Mutations in a nanobody against a Burkholderiaceae OmpA family protein

Target, an OmpA family protein: MLSTQIAFACVPSRNVDIYFAFDSAEISAAEFRRLADWALEQRKNYPNQQAIYLDGYAEEVESAPRALASRRASEVERLLVQLRFNSIPMETSAAVYRTGNVSNGKRVEVSLLPACPNDCCR

Starting nanobody: QVQLVESGGGSVQAGGSLRLSCAASGSISSLHIMGWFRQAPGKEREGVAALKVRSGRTYYANSVKGRFTVSLDNAKNTVYLQMNSLKPEDTALYYCAAREDTTIEPPPFEDMDYWGQGTQVTVSA

This is the structural model for those sequences.
């Protein structure tokens, strides 16, 4: 199943970054609350949603960082399902930050892409 | 093969604006990241702004946040860089770049697969 369709991008995705402790894929209570609060606010503001992308990251110095990145993305996916976002397509990826433009690469970058019709498609 | 063609460079006074365009052609369905880099004389090339094609998520160098905006027109396969509140330190050769989807995805400004030839932006005091 290949998606070759690029949807209208009328507004950048809505984004939040969820952070993890070194060598861990466990989401803290504080980060879970941040994710939950953010996600429910996005549902209120953008009831028509096309996709959620979960890009998991680890830093190069972490143990088995590609696998860790994958587990981080999966944990965020699991929590979004618990928050009833399972009706929206969710896609995960995993990568390793080597040296970079980010101060903390122990994270999942969550991107919620609004669908038309909504206020960004006018 | 992907070809990237920049346009829109020129000279402007400080405080002015310019809009750069980068038209992509060829086998572009595999592109995952598109963006802009710049290189001033005597300096290393640095990432300026980039976006993920699939989601539209954007990334900016700290020196340009709030002043520059990257965007994509999917119908024209063209990425834009709107540059506002230009400063003399923005003077550089600006390059469009693109990266294909990979199994190991580097940070947004690393390991670009395709590069344009560059367009000059000159900002005078």
């Amino acid at each position: 199943m290949l998606s070759t369709q690029i949807a209208f991008a009328c507004v950048p995705s809505r984004n939040v970054d969820i952070y993890f402790a070194f060598d861990s894929a466990e989401i803290s209570a504080a980060e879970f609350r941040r994710l939950a609060d953010w996600a429910l606010e996005q549902r209120k503001n953008y009831p028509n949603q096309q996709a959620i992308y979960l890009d998991g990251y680890a830093e190069e110095v972490e143990s088995a960082p590609r696998a860790l990145a994958s587990r981080r993305a999966s944990e965020v996916e699991r929590l979004l399902v618990q928050l009833r976002f399972n009706s929206i397509p969710m896609e995960t990826s995993a990568a390793v930050y080597r040296t970079g433009n980010v101060s903390n690469g122990k994270r999942v970058e969550v991107s919620l892409l609004p669908a038309c019709p909504n206020d960004c498609c006018r | 093969q992907v070809q990237l063609v920049e346009s829109g460079g020129g000279s402007v006074q400080a405080g002015g604006s310019l809009r750069l365009s980068c038209a992509a052609s060829g086998s572009i369905s595999s592109l995952h990241i598109m963006g802009w880099f710049r290189q001033a004389p005597g300096k290393e090339r640095e990432g300026v702004a980039a976006l993920k094609v699939r989601s539209g998520r954007t990334y900016y160098a700290n020196s340009v946040k709030g002043r520059f905006t990257v965007s994509l027109d999917n119908a024209k396969n063209t990425v834009y860089l709107q540059m506002n509140s230009l400063k003399p330190e923005d003077t550089a050769l600006y390059y469009c770049a693109a990266r294909e989807d990979t199994t190991i995805e580097p940070p947004p400004f690393e390991d670009m697969d395709y590069w344009g030839q560059g367009t000059q932006v000159t900002v005078s005091a």

Numbering runs sequentially along each chain rather than by an antibody scheme. All structures and outcomes here are computed predictions, plausible but untested by experiment.

The starting binder meets the target's strands through CDR2. Its Lys52 forms a salt bridge with target Asp55 and a hydrogen bond to target Tyr57, while its Arg57 pairs with target Asp17 and Glu109. Binder Arg54 and Ser55 rest on target Tyr53. In CDR3, Glu110 and Asp111 pair with Arg98 in a target loop.

Trial 1. With Lys52Tyr, Ser55Gly and Phe109Val, binding would probably be compromised. The variant has no reliable pose. Tyrosine cannot reproduce the lysine's salt bridge to target Asp55, and glycine has no side chain to lay against target Tyr53, while binder Phe109 had no stable contact to lose. Either CDR2 change could be responsible.

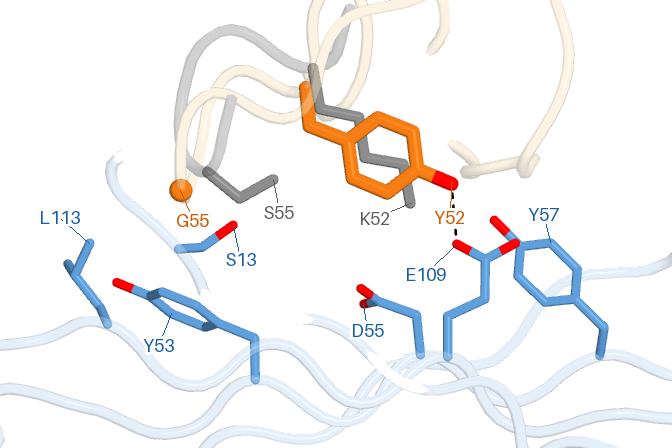
Lys52Tyr and Ser55Gly near target Tyr53, Asp55 and Tyr57, with old side chains gray, new ones orange and target residues blue. Throughout, dashed lines are the polar contacts of just the one model drawn; some don't hold up in repeat predictions, and the text doesn't count them.

Trial 2. In silico, the Arg57Trp variant's affinity declines relative to the running best, still the starting design. No convincing placement emerges. A bulky, neutral ring seems a poor substitute for an arginine that reaches across target Asn15 to two carboxylates.

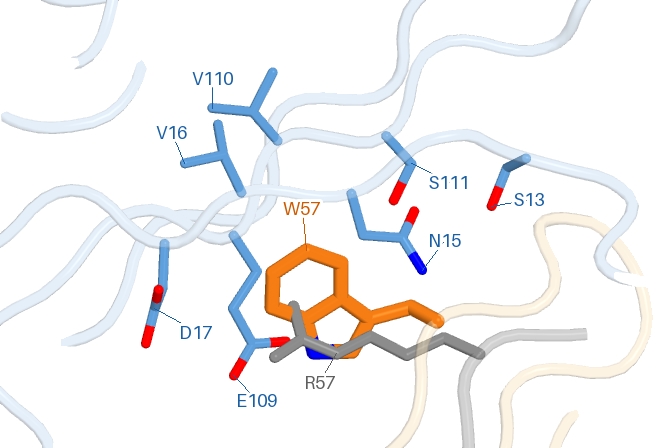
Arg57Trp beside target Asn15, Asp17 and Glu109.

Trial 3. Following Arg57Thr and Pro106Glu, the modelled complex is less stable, and its pose is uncertain. Threonine is probably too short to reach target Asp17 and Glu109. The CDR3 proline only grazed target Arg98, but its replacement may also contribute.

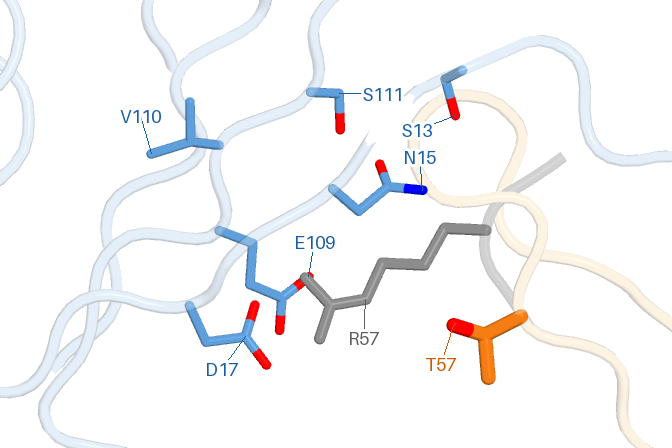
Arg57Thr beside target Asn15, Asp17 and Glu109.

Trial 4. Predicted affinity after Val53Trp and Ser55Val stands about level with that of the running best. Binder position 53 makes no lasting contact with either side chain. The new Val55 keeps the packing on target Tyr53, touches target Ser111 and hydrogen-bonds through its backbone to target Ser13, without evident benefit. Neither mutation is kept.

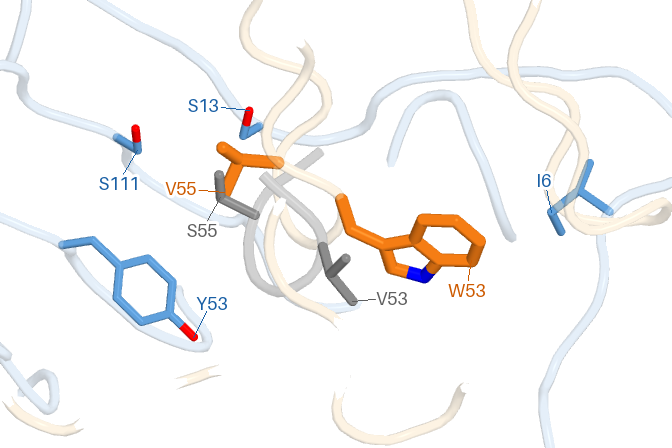
Val53Trp and Ser55Val with target Ser13, Tyr53 and Ser111.

Trial 5. Due to Ser55Ala, Thr58Ala and Glu110Asp, the predicted interaction is reinforced. Binder Ala55 stays against target Tyr53, and both its backbone and that of Gly56 now bond to target Ser13. Binder Ala58 settles on target Pro12, while Asp110 trades the salt bridge with target Arg98 for a hydrogen bond to target Asn101. Small side chains may let CDR2 lie closer, though no single mutation can be credited. All three are carried forward.

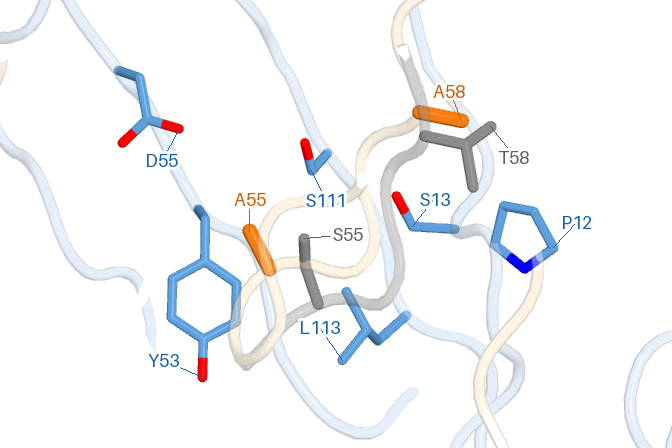
Ser55Ala and Thr58Ala with target Pro12, Ser13 and Tyr53.

Trial 6. Relative to the running best, Arg57Tyr is expected to leave the association about the same. The pose shifts, and tyrosine packs on target Asn15, Asp17 and Glu109, replacing the salt bridge to Asp17 with a hydrogen bond. It also removes a positive charge near target Arg107. Charge thus seems dispensable here if a polar tip is suitably placed. Arginine stays.

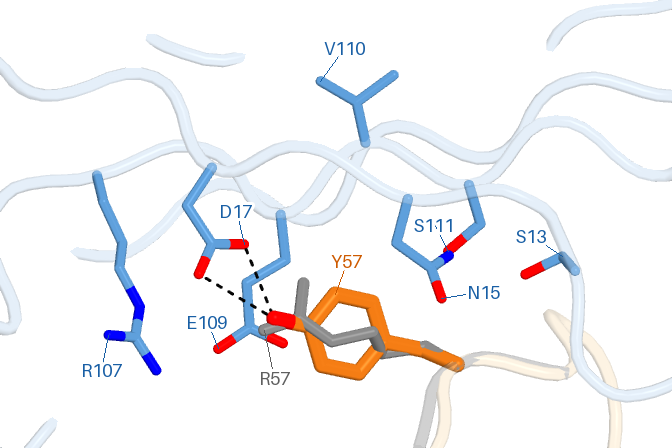
Arg57Tyr among target Asn15, Asp17, Arg107 and Glu109.

Trial 7. If Gly56Asp, Arg57Glu and Pro108Leu were made, binding would probably be severely compromised. The model finds no dependable pose. Binder Gly56 had bonded to target Ser13 and Arg57 to target Asp17, whereas Pro108 only brushed target Tyr97. Two new carboxylates facing an acidic patch suggest repulsion.

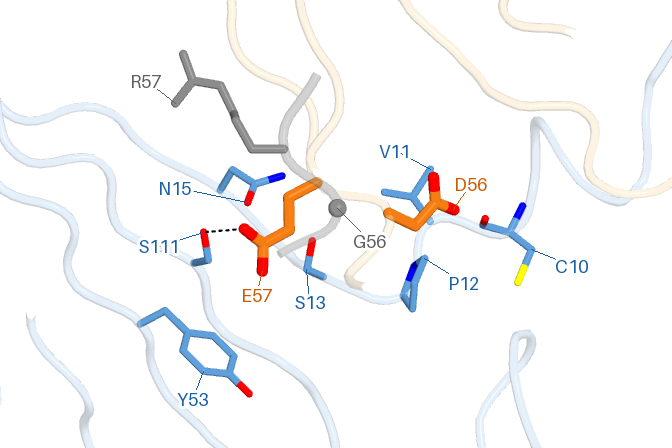
Gly56Asp and Arg57Glu near target Pro12, Ser13 and Asn15.

Trial 8. In silico, the Thr103Glu variant's affinity improves greatly over the running best, and the mutation is kept. This CDR3 position moves from a glancing contact with target Arg66 to equally faint ones with target Ala95 and Val96, which hardly explains the gain. The effect may be indirect: binder Glu105 gains a hydrogen bond to target Tyr57, binder Arg57 is no longer close to target Arg107, and binder Met34 and Asn74 pack against the target's N-terminus.

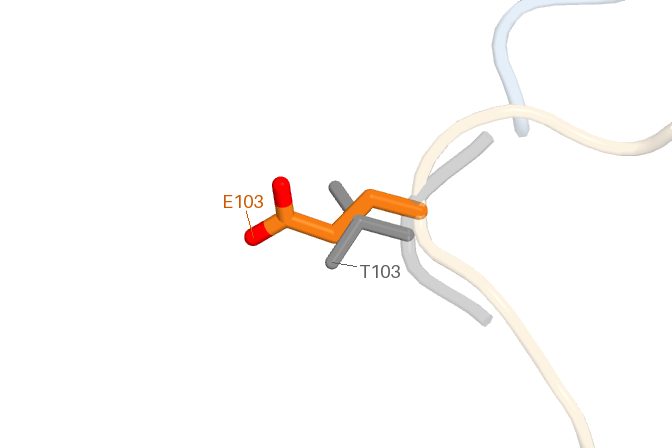
Thr103Glu, with the old binder laid onto the new pose and no target residue close enough to draw.

Trial 9. Following Lys52Met, Gly56Leu and Asp111Ala, the complex is predicted to be less stable. Methionine resembles lysine in length but is uncharged, and gives up the salt bridges to target Asp55 and Glu109 and the hydrogen bond to target Tyr57. Alanine loses the pairing with target Arg98. Binder Leu56 preserves the bonds to target Ser13 and adds packing on target Val11 and Leu113, apparently too little to compensate.

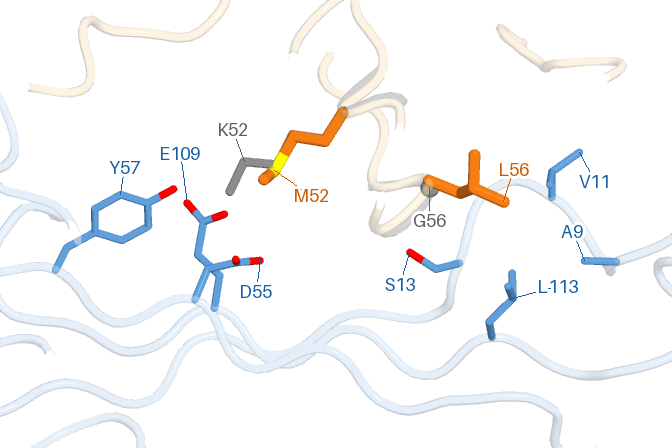
Lys52Met and Gly56Leu with target Val11, Ser13, Asp55, Glu109 and Leu113.

Trial 10. Computed affinity after Leu31Phe and Pro107Glu stands above that of the running best, and both are carried forward. The CDR3 proline had only skimmed target Tyr97 and Arg98. Glutamate hydrogen-bonds to target Tyr97, Asn101, Ser103 and the backbone of Val102 and Ser103, a polar network that proline cannot form. In CDR1, Phe31 loses the leucine's contact with target Leu2. The glutamate is the likelier contributor, although it is not tested alone.

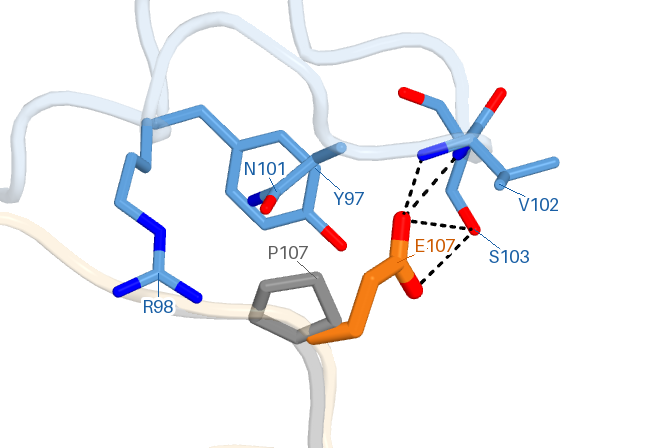
Pro107Glu with target Tyr97, Asn101, Val102 and Ser103.

Trial 11. Due to Lys52Arg, Arg57Thr and Glu105Arg, the modelled interaction is badly undermined, with no trustworthy pose. Binder position 52 keeps its charge but changes shape, and threonine cannot supply the salt bridges at 57. Binder Glu105 had packed on target Tyr57 and Tyr97 and paired backbones with target Val96 and Arg98, where a positive charge might be repelled.

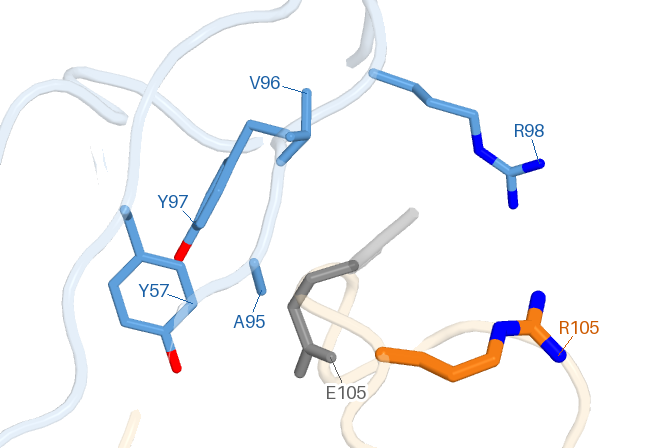
Glu105Arg beside target Tyr57, Val96, Tyr97 and Arg98.

Trial 12. Relative to the running best, Glu100Gly makes little difference to the predicted association. Neither residue at this CDR3 position holds a contact with the target, consistent with a side chain outside the interface. The mutation is not kept.

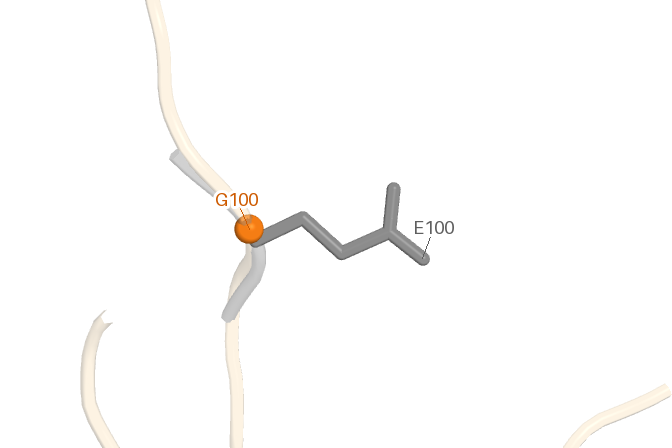
Glu100Gly, with no target residue near enough to draw.

Trial 13. With Lys52Tyr and Arg54Met, binding would probably be greatly compromised. The variant cannot be placed with confidence. The lysine's links to target Asp55 and Glu109 are forfeited, and the arginine that lay on target Tyr53 is replaced. The recurrence of Lys52Tyr from trial 1 points to it without isolating it.

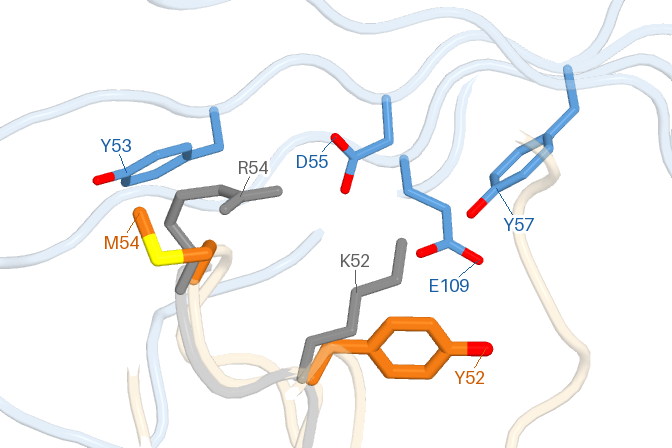
Lys52Tyr and Arg54Met, laid onto the earlier design's pose, with target Tyr53, Asp55, Tyr57 and Glu109.

Trial 14. In silico, the affinity of the Gly56Val and Asp111Tyr variant declines sharply relative to the running best. Valine retains the bonds to target Ser13 and packs on target Leu113, but tyrosine loses the salt bridge to target Arg98. CDR2 contacts also rearrange: Arg54 takes over target Asp55 from Lys52, and Arg57 loses its bond to target Ser13. Crowding at binder position 56, the lost charge, or both may be responsible.

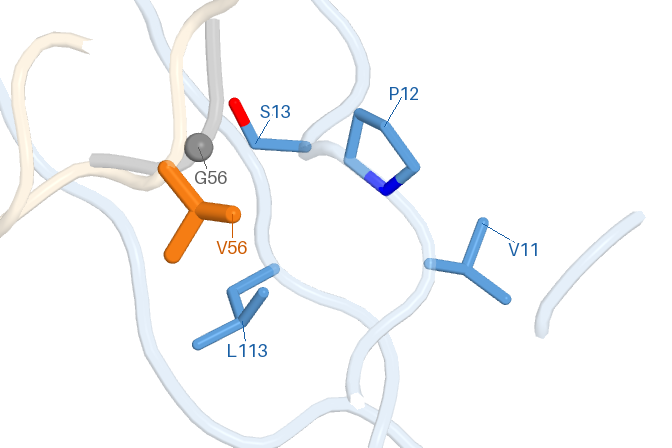
Gly56Val with target Val11, Pro12, Ser13 and Leu113.

Trial 15. Following Arg57His, Glu107Arg and Pro108Trp, the predicted complex is far less stable and has no settled pose. Histidine is shorter than arginine and mostly neutral, so it probably serves target Asp17 and Glu109 poorly. Arginine is unlikely to inherit the glutamate's hydrogen bonds around target Ser103, and tryptophan adds bulk where proline scarcely met target Tyr97.

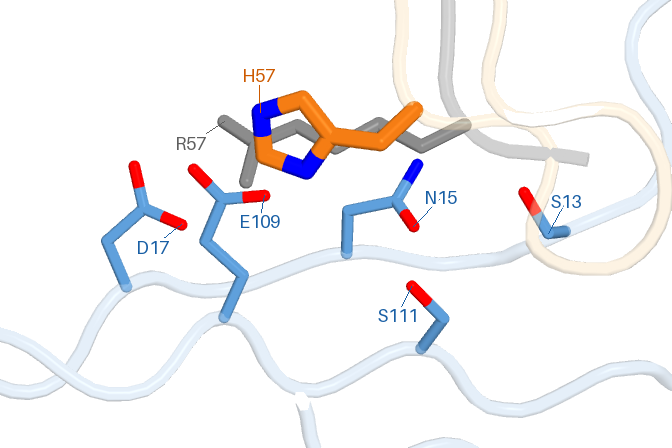
Arg57His beside target Asn15, Asp17 and Glu109.

Trial 16. Predicted affinity after Asp101Tyr stands roughly level with that of the running best. This CDR3 position has no persistent target contact before or after, and binder Glu105 merely exchanges packing on target Tyr97 for a hydrogen bond to target Tyr57. The mutation is not kept.

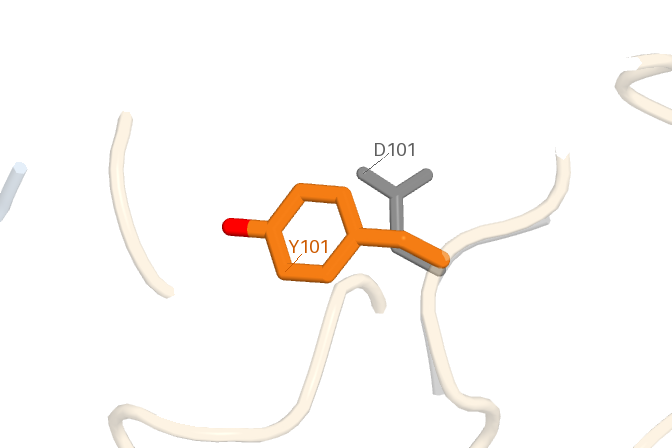
Asp101Tyr, with no target residue near enough to draw.

The best design overall comes from trial 10 and carries Leu31Phe, Ser55Ala, Thr58Ala, Thr103Glu, Pro107Glu and Glu110Asp. It is predicted to bind far better than the start, with a confidently modelled interface.

Final nanobody: QVQLVESGGGSVQAGGSLRLSCAASGSISSFHIMGWFRQAPGKEREGVAALKVRAGRAYYANSVKGRFTVSLDNAKNTVYLQMNSLKPEDTALYYCAAREDTEIEPEPFDDMDYWGQGTQVTVSA

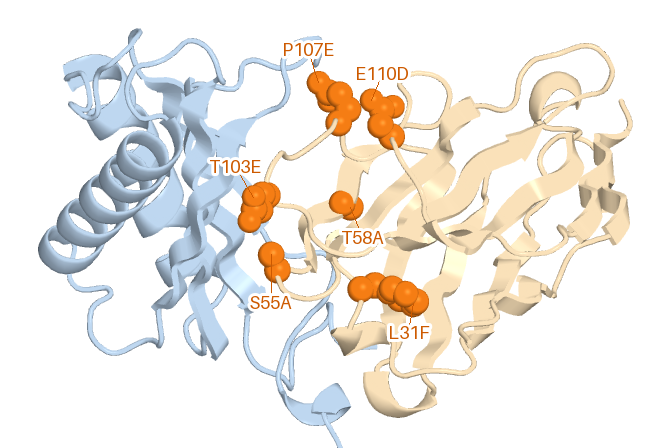
The whole final complex, with the target pale blue, the binder pale orange and side chains that differ from the start as orange spheres.

In CDR2, the predictions favor long, positive side chains facing the target's acidic strands: Lys52 for target Asp55 and Glu109, and Arg57 for target Asp17 and Glu109, with tyrosine a tolerated alternative at 57. Around these they favor small residues, Ala55, Gly56 and Ala58, lying close to target Pro12, Ser13 and Tyr53.

In CDR3, they favor acidic side chains: Glu105 along target residues 96 to 98, Glu107 against the target's 101 to 103 loop, and Asp110 and Asp111, both paired with target Arg98 in the final model. Binder Glu103 appears to help indirectly, while positions 100 and 101 seem to offer little.

The predictions argue against tryptophan, short or acidic residues at binder position 57, replacing Lys52, enlarging Gly56, and removing or reversing the charges at 105, 107 and 111. Apart from Arg57Trp, these warnings rest on combined mutations and are less certain individually.